The target was a NIPSNAP family protein from Pseudomonas.

Target sequence: MITCHLKYQIDPYQIPAFENYSRLWIRIVNRMGGTHHGYFLPAEGANNVAYCLFSFPSLADYERYREESKTDPECVSTFALAADKRFIVSTERSFMRPVLD

Starting nanobody (VHH) sequence, numbered sequentially rather than by an antibody scheme: QVQLVETGGGLVQPGGSLRLSCTASGFTFNNAIMRWVRQAPGKGLEWLSGILPRSGESTYADSVKGRFTISRDNAKNTLYLQMNSLQPDDTAVYFCAADPLFVTSVPIDDFWKDYWGQGTQVTVSS

This is the structural model for those sequences.
């Protein structure tokens, strides 16, 4: 199992739009063979940073998900939403070994 | 600018071996997942193998497991694919691709952006 960690710099004036984006991706990843562990939005402290974590059974499964997402209609429309609204300033991606028990 | 250049393709007889190389520049190679993907004539892309940048942990598609070995030399910014026991259905264009980690991106389309080489032809034929 491999876990993808995303750190987002977000527009604090568009947190509701980012939250809607987050709900879409939770469903999309779960539909496409992953396990989404959730998004974590600002509560106390910095108002412009969010995180998410999701896992796939293997690197191969993650890479297939990446390739399929380029043509999946829901993925494409969700990417277009972020590109249009500009609520994501930047992202950082890393892969982690999960400890879940 | 990012460049990935594959070399080592060619014509080989069934049962033969080839070693592909991919030289990378324009990004931090040590922070990238590297992978090999192939496209057979008239077919879609087939993911073959990937390798993590730090641990060197690698995963293989069932179609090549036991015959192909992915490796990387982070000092030379070079990715390798050792292909053994080649068969005619391994005939394809072989691509090197990179998923950089810790990439800071402004637009969302850059978030999913990965880098691809031009590909190298491998032909397995008598």
């Amino acid at each position: 199992m491999i876990t993808c960690h995303l750190k987002y710099q977000i527009d604090p004036y568009q947190i509701p739009a980012f939250e809607n984006y987050s709900r879409l991706w939770i469903r999309i990843v779960n539909r496409m063979g992953g396990t989404h562990h959730g998004y974590f939005l600002p509560a106390e402290g910095a108002n412009n940073v969010a995180y998410c974590l999701f896992s796939f059974p293997s690197l191969a499964d993650y890479e297939r998900y990446r390739e399929e997402s380029k043509t999946d209609p829901e993925c494409v429309s969700t990417f277009a939403l972020a590109a249009d609204k500009r609520f994501i300033v930047s992202t950082e991606r890393s892969f982690m070994r999960p400890v879940l028990d | 600018q990012v460049q990935l250049v594959e070399t080592g393709g060619g014509l080989v007889q069934p049962g033969g071996s080839l070693r592909l190389s991919c030289t990378a520049s324009g990004f931090t190679f040590n922070n990238a997942i590297m992978r090999w993907v192939r496209q057979a004539p008239g077919k879609g892309l087939e993911w073959l193998s990937g390798i993590l940048p730090r641990s060197g942990e690698s995963t293989y598609a069932d179609s090549v497991k036991g015959r192909f070995t992915i490796s990387r030399d982070n000092a030379k910014n070079t990715l390798y694919l050792q292909m053994n026991s080649l068969q005619p259905d391994d005939t394809a264009v072989y691509f090197c691709a990179a998923d950089p980690l810790f990439v800071t991106s402004v637009p969302i389309d850059d978030f999913w952006k990965d880098y691809w080489g031009q590909g190298t032809q491998v032909t397995v034929s008598s």

All structures, and all effects of a replacement on binding, were computed rather than measured.

## Step 1: L101V

L101V, in the binder's CDR3, left predicted binding essentially unchanged. Leucine had rested against F95 on a target strand, and valine kept that contact while also touching target S94. A shorter aliphatic side chain apparently served about as well, and the starting design remained the template.

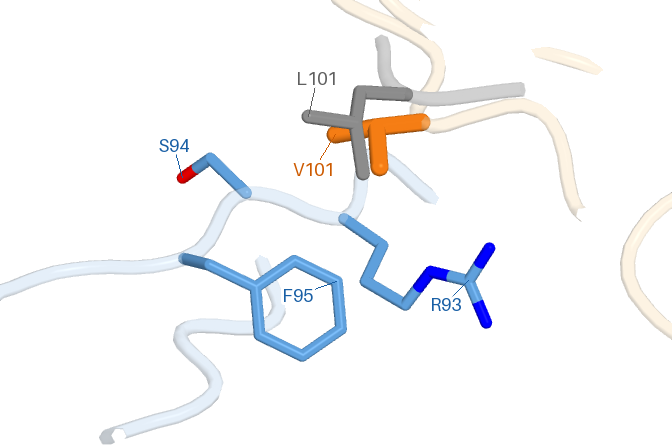
L101V beside target R93, S94 and F95, with the old side chain in gray, the new one in orange and target residues in blue. The close-ups each come from a single predicted structure, whose polar contacts are dashed; the text counts only contacts that most of the models share.

## Step 2: L101K, V103N, D114L

Together, the CDR3 replacements L101K, V103N and D114L were predicted to be deleterious. In the template, L101 lay against target F95, V103 grazed target T91 and E92, and D114 formed a salt bridge with target K70. The variant could not be placed reliably. Losing a hydrophobic contact or the charge pair could each have contributed.

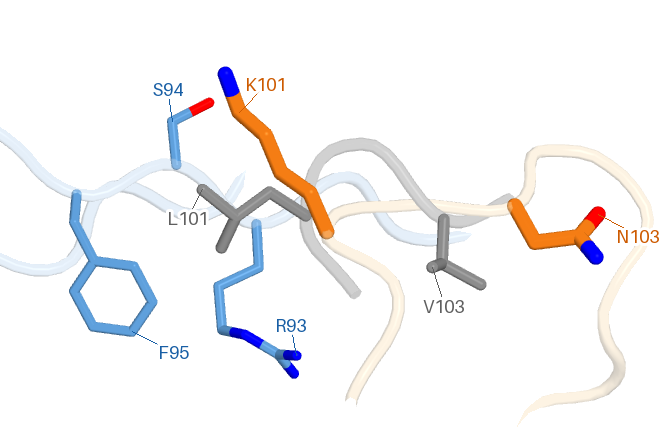
L101K and V103N near target R93, S94 and F95.

## Step 3: I33T

The modelled interaction got weaker with I33T in CDR1. Isoleucine had contacted both L59 and F95 of the target, spanning a helix and a strand. The variant's position was uncertain, but the smaller, more polar threonine probably covered this hydrophobic patch less well.

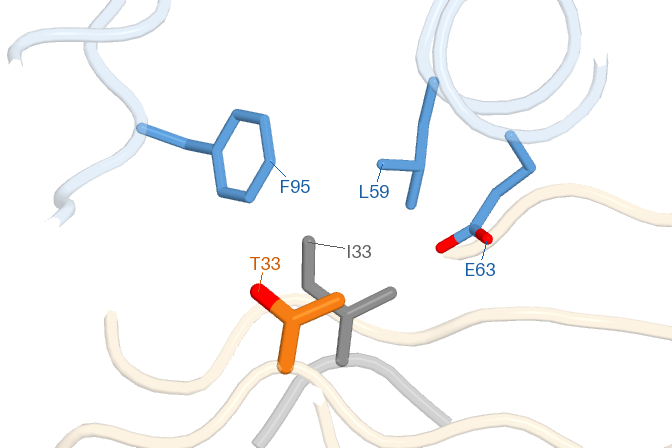
I33T with target L59, E63 and F95.

## Step 4: R54G

R54G in CDR2 was predicted to be neutral. Neither arginine nor glycine made a lasting contact with the target, which may explain why the whole side chain was dispensable. Binder T59 picked up a contact with target L59, but the template stayed as it was.

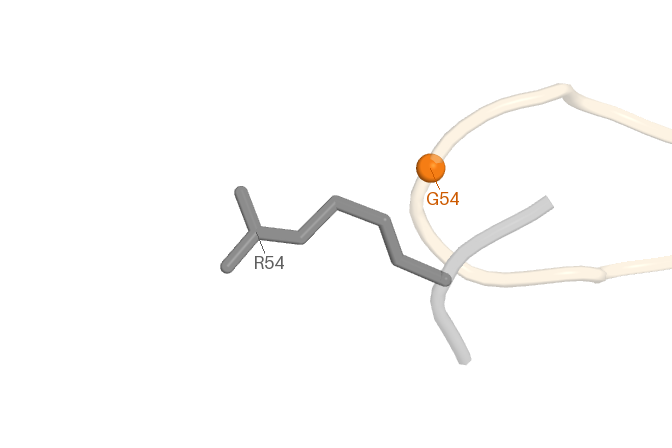
R54G, with no target residue near enough to be drawn.

## Step 5: S105T

Predicted binding was about the same after S105T in CDR3. Serine had only brushed target V89 and S90, and threonine brushed V89 alone. The added methyl group seemed to find little to pack against, and the replacement was not kept.

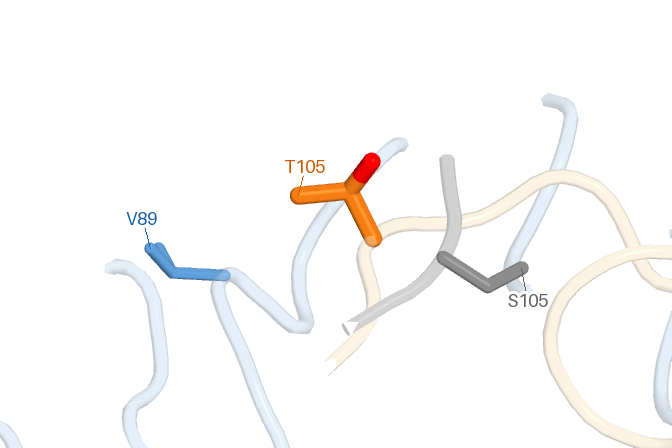
S105T beside target V89, with the earlier binder laid onto the variant's pose.

## Step 6: G50Q, L52I, V103K

Combining G50Q and L52I in CDR2 with V103K in CDR3 was predicted to impair binding. Binder L52 had packed against target I2 and L59, while G50 lightly touched that same leucine and V103 skimmed target T91 and E92. No dependable pose emerged. Crowding around target L59 was one possibility, though the three effects could not be separated.

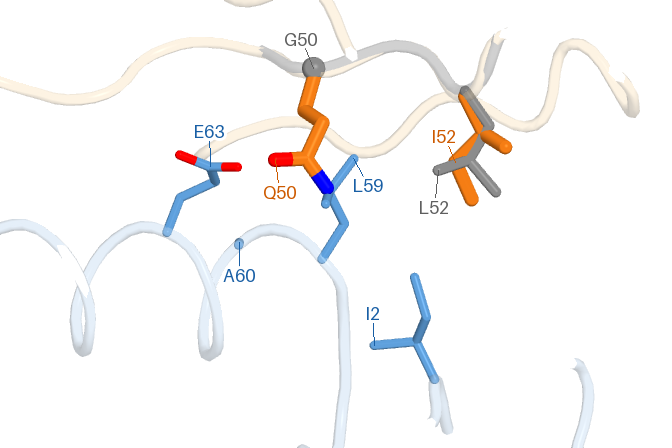
L52I and G50Q near target I2, L59, A60 and E63, with the variant laid onto the earlier design's pose.

## Step 7: L101D, V106F, F111N

Predicted binding was reduced by L101D, V106F and F111N, all in CDR3. Previously, L101 had contacted target F95, F111 had leaned on target T91, and V106 had grazed target R86, I88 and V89. The new contacts could not be established. Making two hydrophobic contact residues polar was a plausible cause, as was the extra bulk at 106.

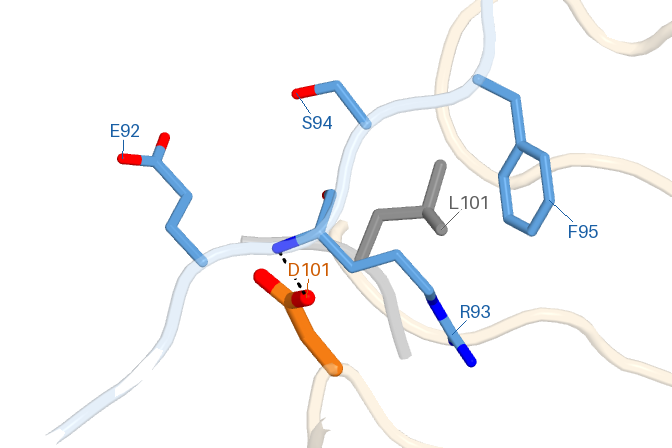
L101D alongside target E92, R93, S94 and F95.

## Step 8: R35K, S105G, F111R

R35K in CDR1, with S105G and F111R in CDR3, was predicted to be neutral overall. K35 preserved the salt bridge to target E63 and added one to E67, but sat near the like charge of target R66. G105 formed a backbone hydrogen bond with target V89, which serine had only brushed. R111 retained the packing on target T91 and hydrogen-bonded to target Y8. Gains and costs may have cancelled, and none of the three was carried forward.

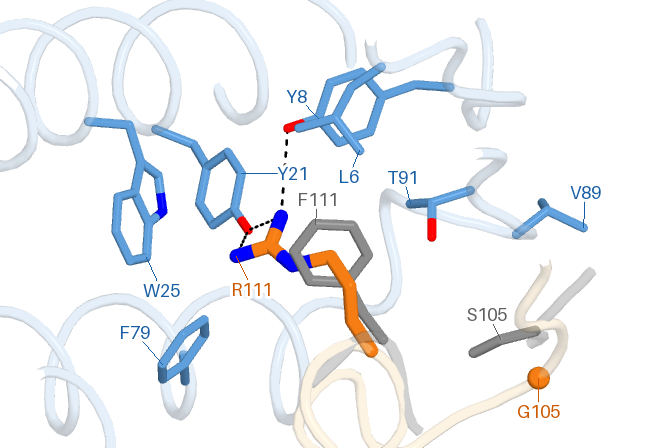
F111R and S105G among target residues including Y8, F79, V89 and T91.

## Step 9: F102I

With F102I in CDR3, the modelled interaction held steady. Phenylalanine had made a glancing contact with target R93, whereas isoleucine settled against the neighbouring E92. The exchange brought no evident advantage, so the starting design was still the template.

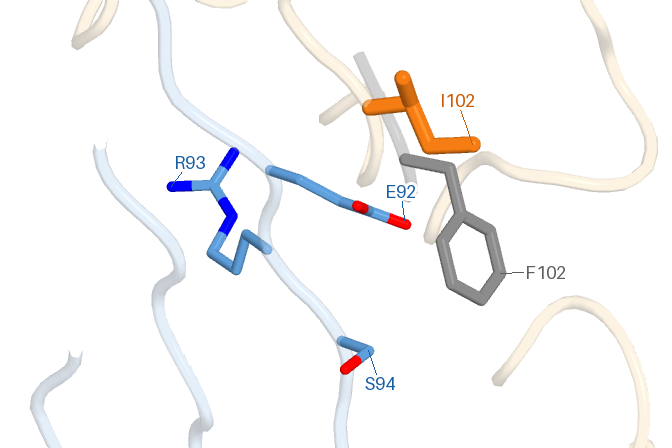
F102I next to target E92, R93 and S94.

## Step 10: D114R

D114R in CDR3 was predicted to be deleterious. Aspartate had paired with target K70, and the variant had no trustworthy pose. Reversing the charge presumably exchanged that attraction for repulsion from a target helix bearing both K70 and R66.

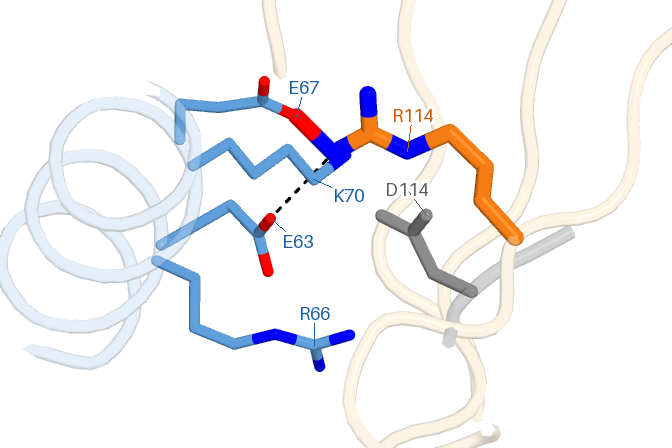
D114R with target E63, R66, E67 and K70.

## Step 11: S105I

S105I improved predicted binding, and this variant became the template. Where serine had hardly engaged the target, isoleucine packed against target I88 and V89, at the junction of a loop and a strand, and made a backbone hydrogen bond with V89. Binder I108 lost its contact with target A82.

The larger hydrophobic side chain was the likely source of the gain. Threonine had not achieved this packing, and the variant containing G105 had made the same hydrogen bond with no net benefit.

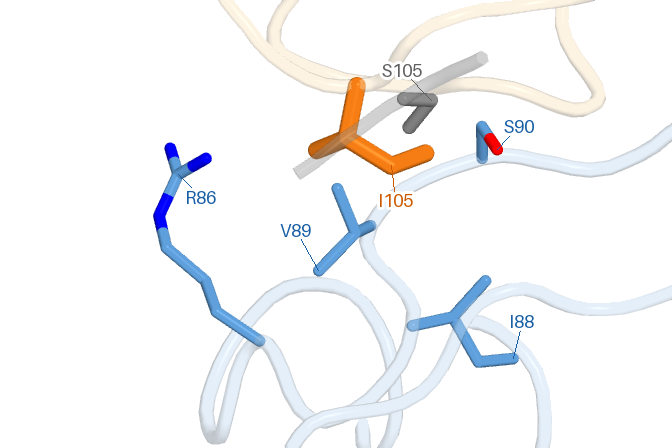
S105I near target R86, I88, V89 and S90, with the earlier binder laid onto the variant's pose.

## Step 12: L101Q

The modelled interaction got much weaker with L101Q. In the new template, L101 packed against target R93 and F95 and shared a backbone hydrogen bond with R93. The variant could not be positioned with confidence. Since glutamine is close to leucine in size, its polarity was the more likely problem.

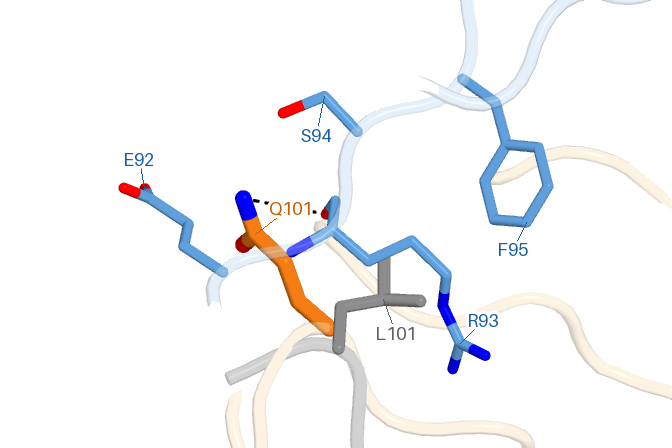
L101Q beside target E92, R93, S94 and F95.

## Step 13: D99L

D99L in CDR3 was predicted to impair binding. Aspartate had formed salt bridges with target R66 and R93. Leucine still touched both arginines but could not balance their charge, and a new contact between binder I105 and target T91 apparently failed to compensate.

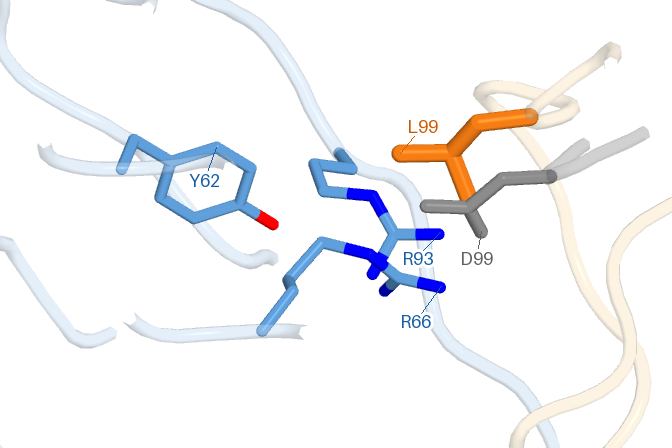
D99L with target Y62, R66 and R93.

## Step 14: L101F

Predicted binding was reduced with L101F. Phenylalanine stayed against target F95 but lost leucine's packing and backbone hydrogen bond with target R93. Farther along the loop, binder F102 lost its contact with target E92, and I105 its backbone bond with target V89. The bulkier ring seemed to disturb how CDR3 lay along the strand, suggesting that shape mattered as well as hydrophobicity.

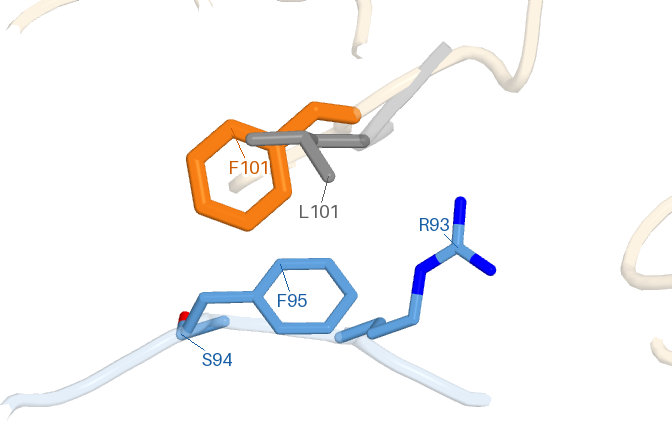
L101F near target R93, S94 and F95, with the earlier binder laid onto the variant's pose.

## Step 15: L101D, V103L, I105Q

The combination of L101D, V103L and I105Q weakened the modelled interaction. The template residues had made backbone hydrogen bonds with target R93, T91 and V89, respectively, and these vanished along with the packing at 101 and 105. D101 had no stable partner, and L103 and Q105 only skimmed the strand. Binder P100 also lost its hydrogen bond to target R93, while F102 shifted from target E92 to R93. The strand pairing appeared to have come apart, though no single replacement could be blamed.

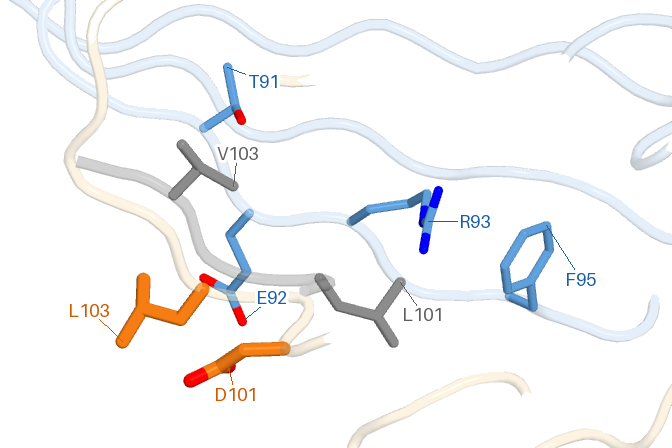
L101D and V103L along target T91, E92, R93 and F95.

## Step 16: L52V, D99Y, L101G

L52V, D99Y and L101G together were predicted to be strongly deleterious. In the template, L52 had contacted target L59 and F95, D99 had paired with target R66 and R93, and L101 had lain against target R93 and F95. No reliable arrangement was found for the variant. It probably suffered from losing hydrophobic bulk and a complementary charge at once.

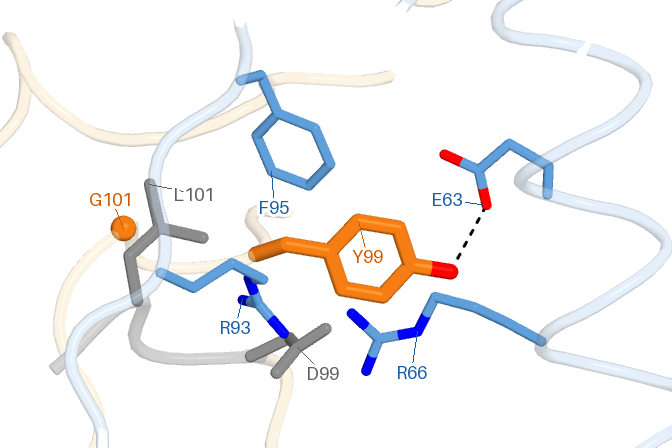
D99Y and L101G with target E63, R66, R93 and F95.

## Step 17: D114E

The modelled interaction got much stronger with D114E, which joined S105I in the template. Aspartate had formed salt bridges with target R66 and K70. Glutamate kept only the one to K70 and remained near the like charge of target E67, while binder framework residue W47 gained a hydrogen bond to target E63. The longer side chain may have let the binder sit more comfortably against the helix, but the contacts did not explain so large a gain.

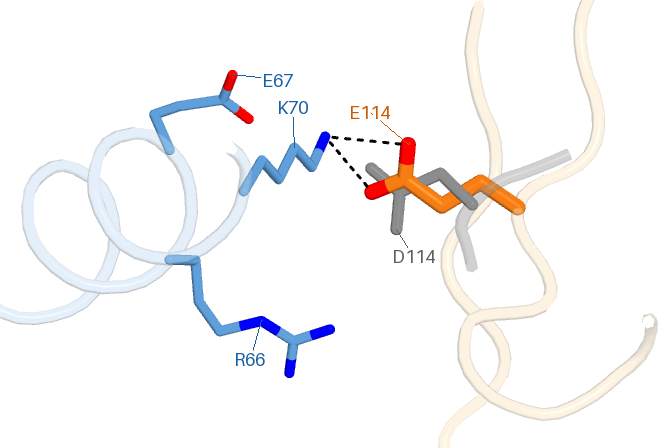
D114E beside target R66, E67 and K70.

## Step 18: F102I

On the updated template, F102I sharply reduced predicted binding. Phenylalanine had by now been resting on target S90 and E92, and isoleucine reached only E92. Binder W47 lost its hydrogen bond to target E63 and its contact with E67, and binder T59 left target E63, although E114 gained a salt bridge to target R66.

The same replacement had been neutral in step 9, so its effect appeared to depend on the rest of the binder. Which lost contact mattered, if any, was unclear.

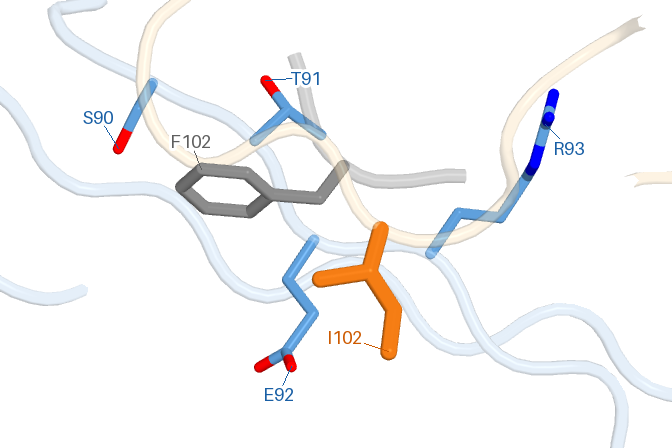
F102I next to target S90, T91, E92 and R93.

## Step 19: T28A, F102H, P107S

T28A in CDR1, with F102H and P107S in CDR3, was predicted to improve binding, and all three were kept. Position 28 had no steady contact before or after. H102 retained the packing on target E92 but not S90, and S107 lightly touched target A83, where proline had had no stable partner. Elsewhere, binder I105 gained packing on target T91, and I108 on target F79 and A80.

Better seating of CDR3 may have been responsible, but no replacement could be credited alone. The W47 hydrogen bond and T59 contact with target E63 were lost here too, so those losses alone were unlikely to explain step 18.

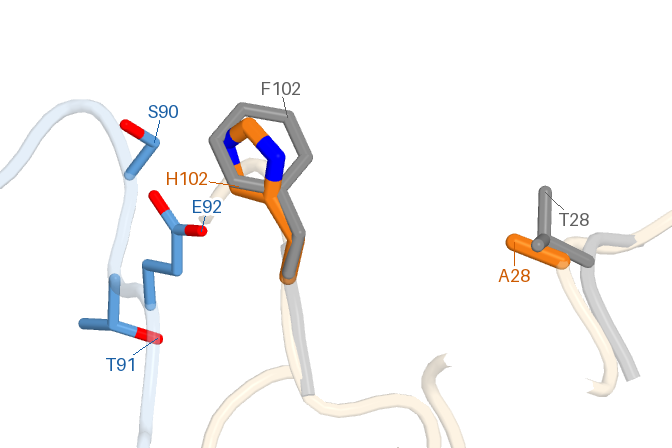
F102H and T28A, shown with target S90, T91 and E92.

## The resulting design

The best design carried T28A, F102H, S105I, P107S and D114E. Its predicted binding was greatly improved over the start, and its interface was modelled with confidence.

Final sequence: QVQLVETGGGLVQPGGSLRLSCTASGFAFNNAIMRWVRQAPGKGLEWLSGILPRSGESTYADSVKGRFTISRDNAKNTLYLQMNSLQPDDTAVYFCAADPLHVTIVSIDDFWKEYWGQGTQVTVSS

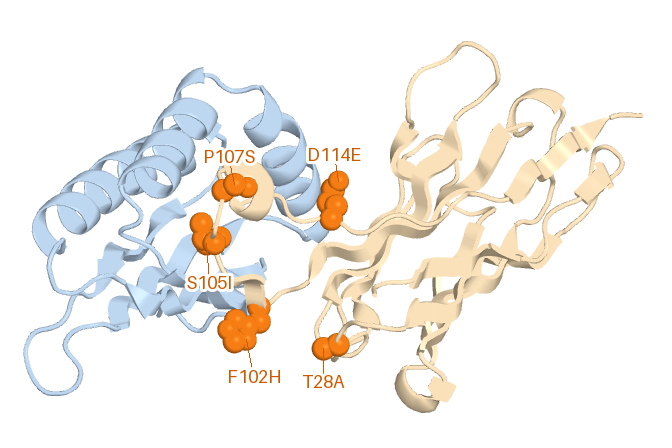
The whole final complex, with the target in pale blue, the binder in pale orange and side chains that differ from the start as orange spheres.

## What the predictions favored

The predictions favored a CDR3 lying along the target strand, with binder residues 101, 103 and 105 making backbone hydrogen bonds to target R93, T91 and V89. Aliphatic side chains suited both ends of this stretch: isoleucine did better than serine or threonine at 105, and leucine fitted 101, where valine was also tolerated in the starting design.

Acidic residues were preferred opposite the target's basic ones. Binder D99 paired with target R66 and R93, and at 114, facing target K70, glutamate did much better than aspartate. Binder R35 supplied a positive charge for target E63.

Hydrophobic residues covered two further patches. Binder I33 and L52 met the one formed by target L59 and F95, while I108, F111 and W112 gathered around target F79. Of these, only I33 was replaced on its own, so the case for the others rested mainly on their modelled contacts.

The predictions argued against a polar or aromatic residue at binder position 101, threonine at 33, removing the charge at 99 and reversing it at 114. They also disfavored isoleucine at 102 once I105 and E114 were present, showing that a replacement that was neutral on one template could be costly on another.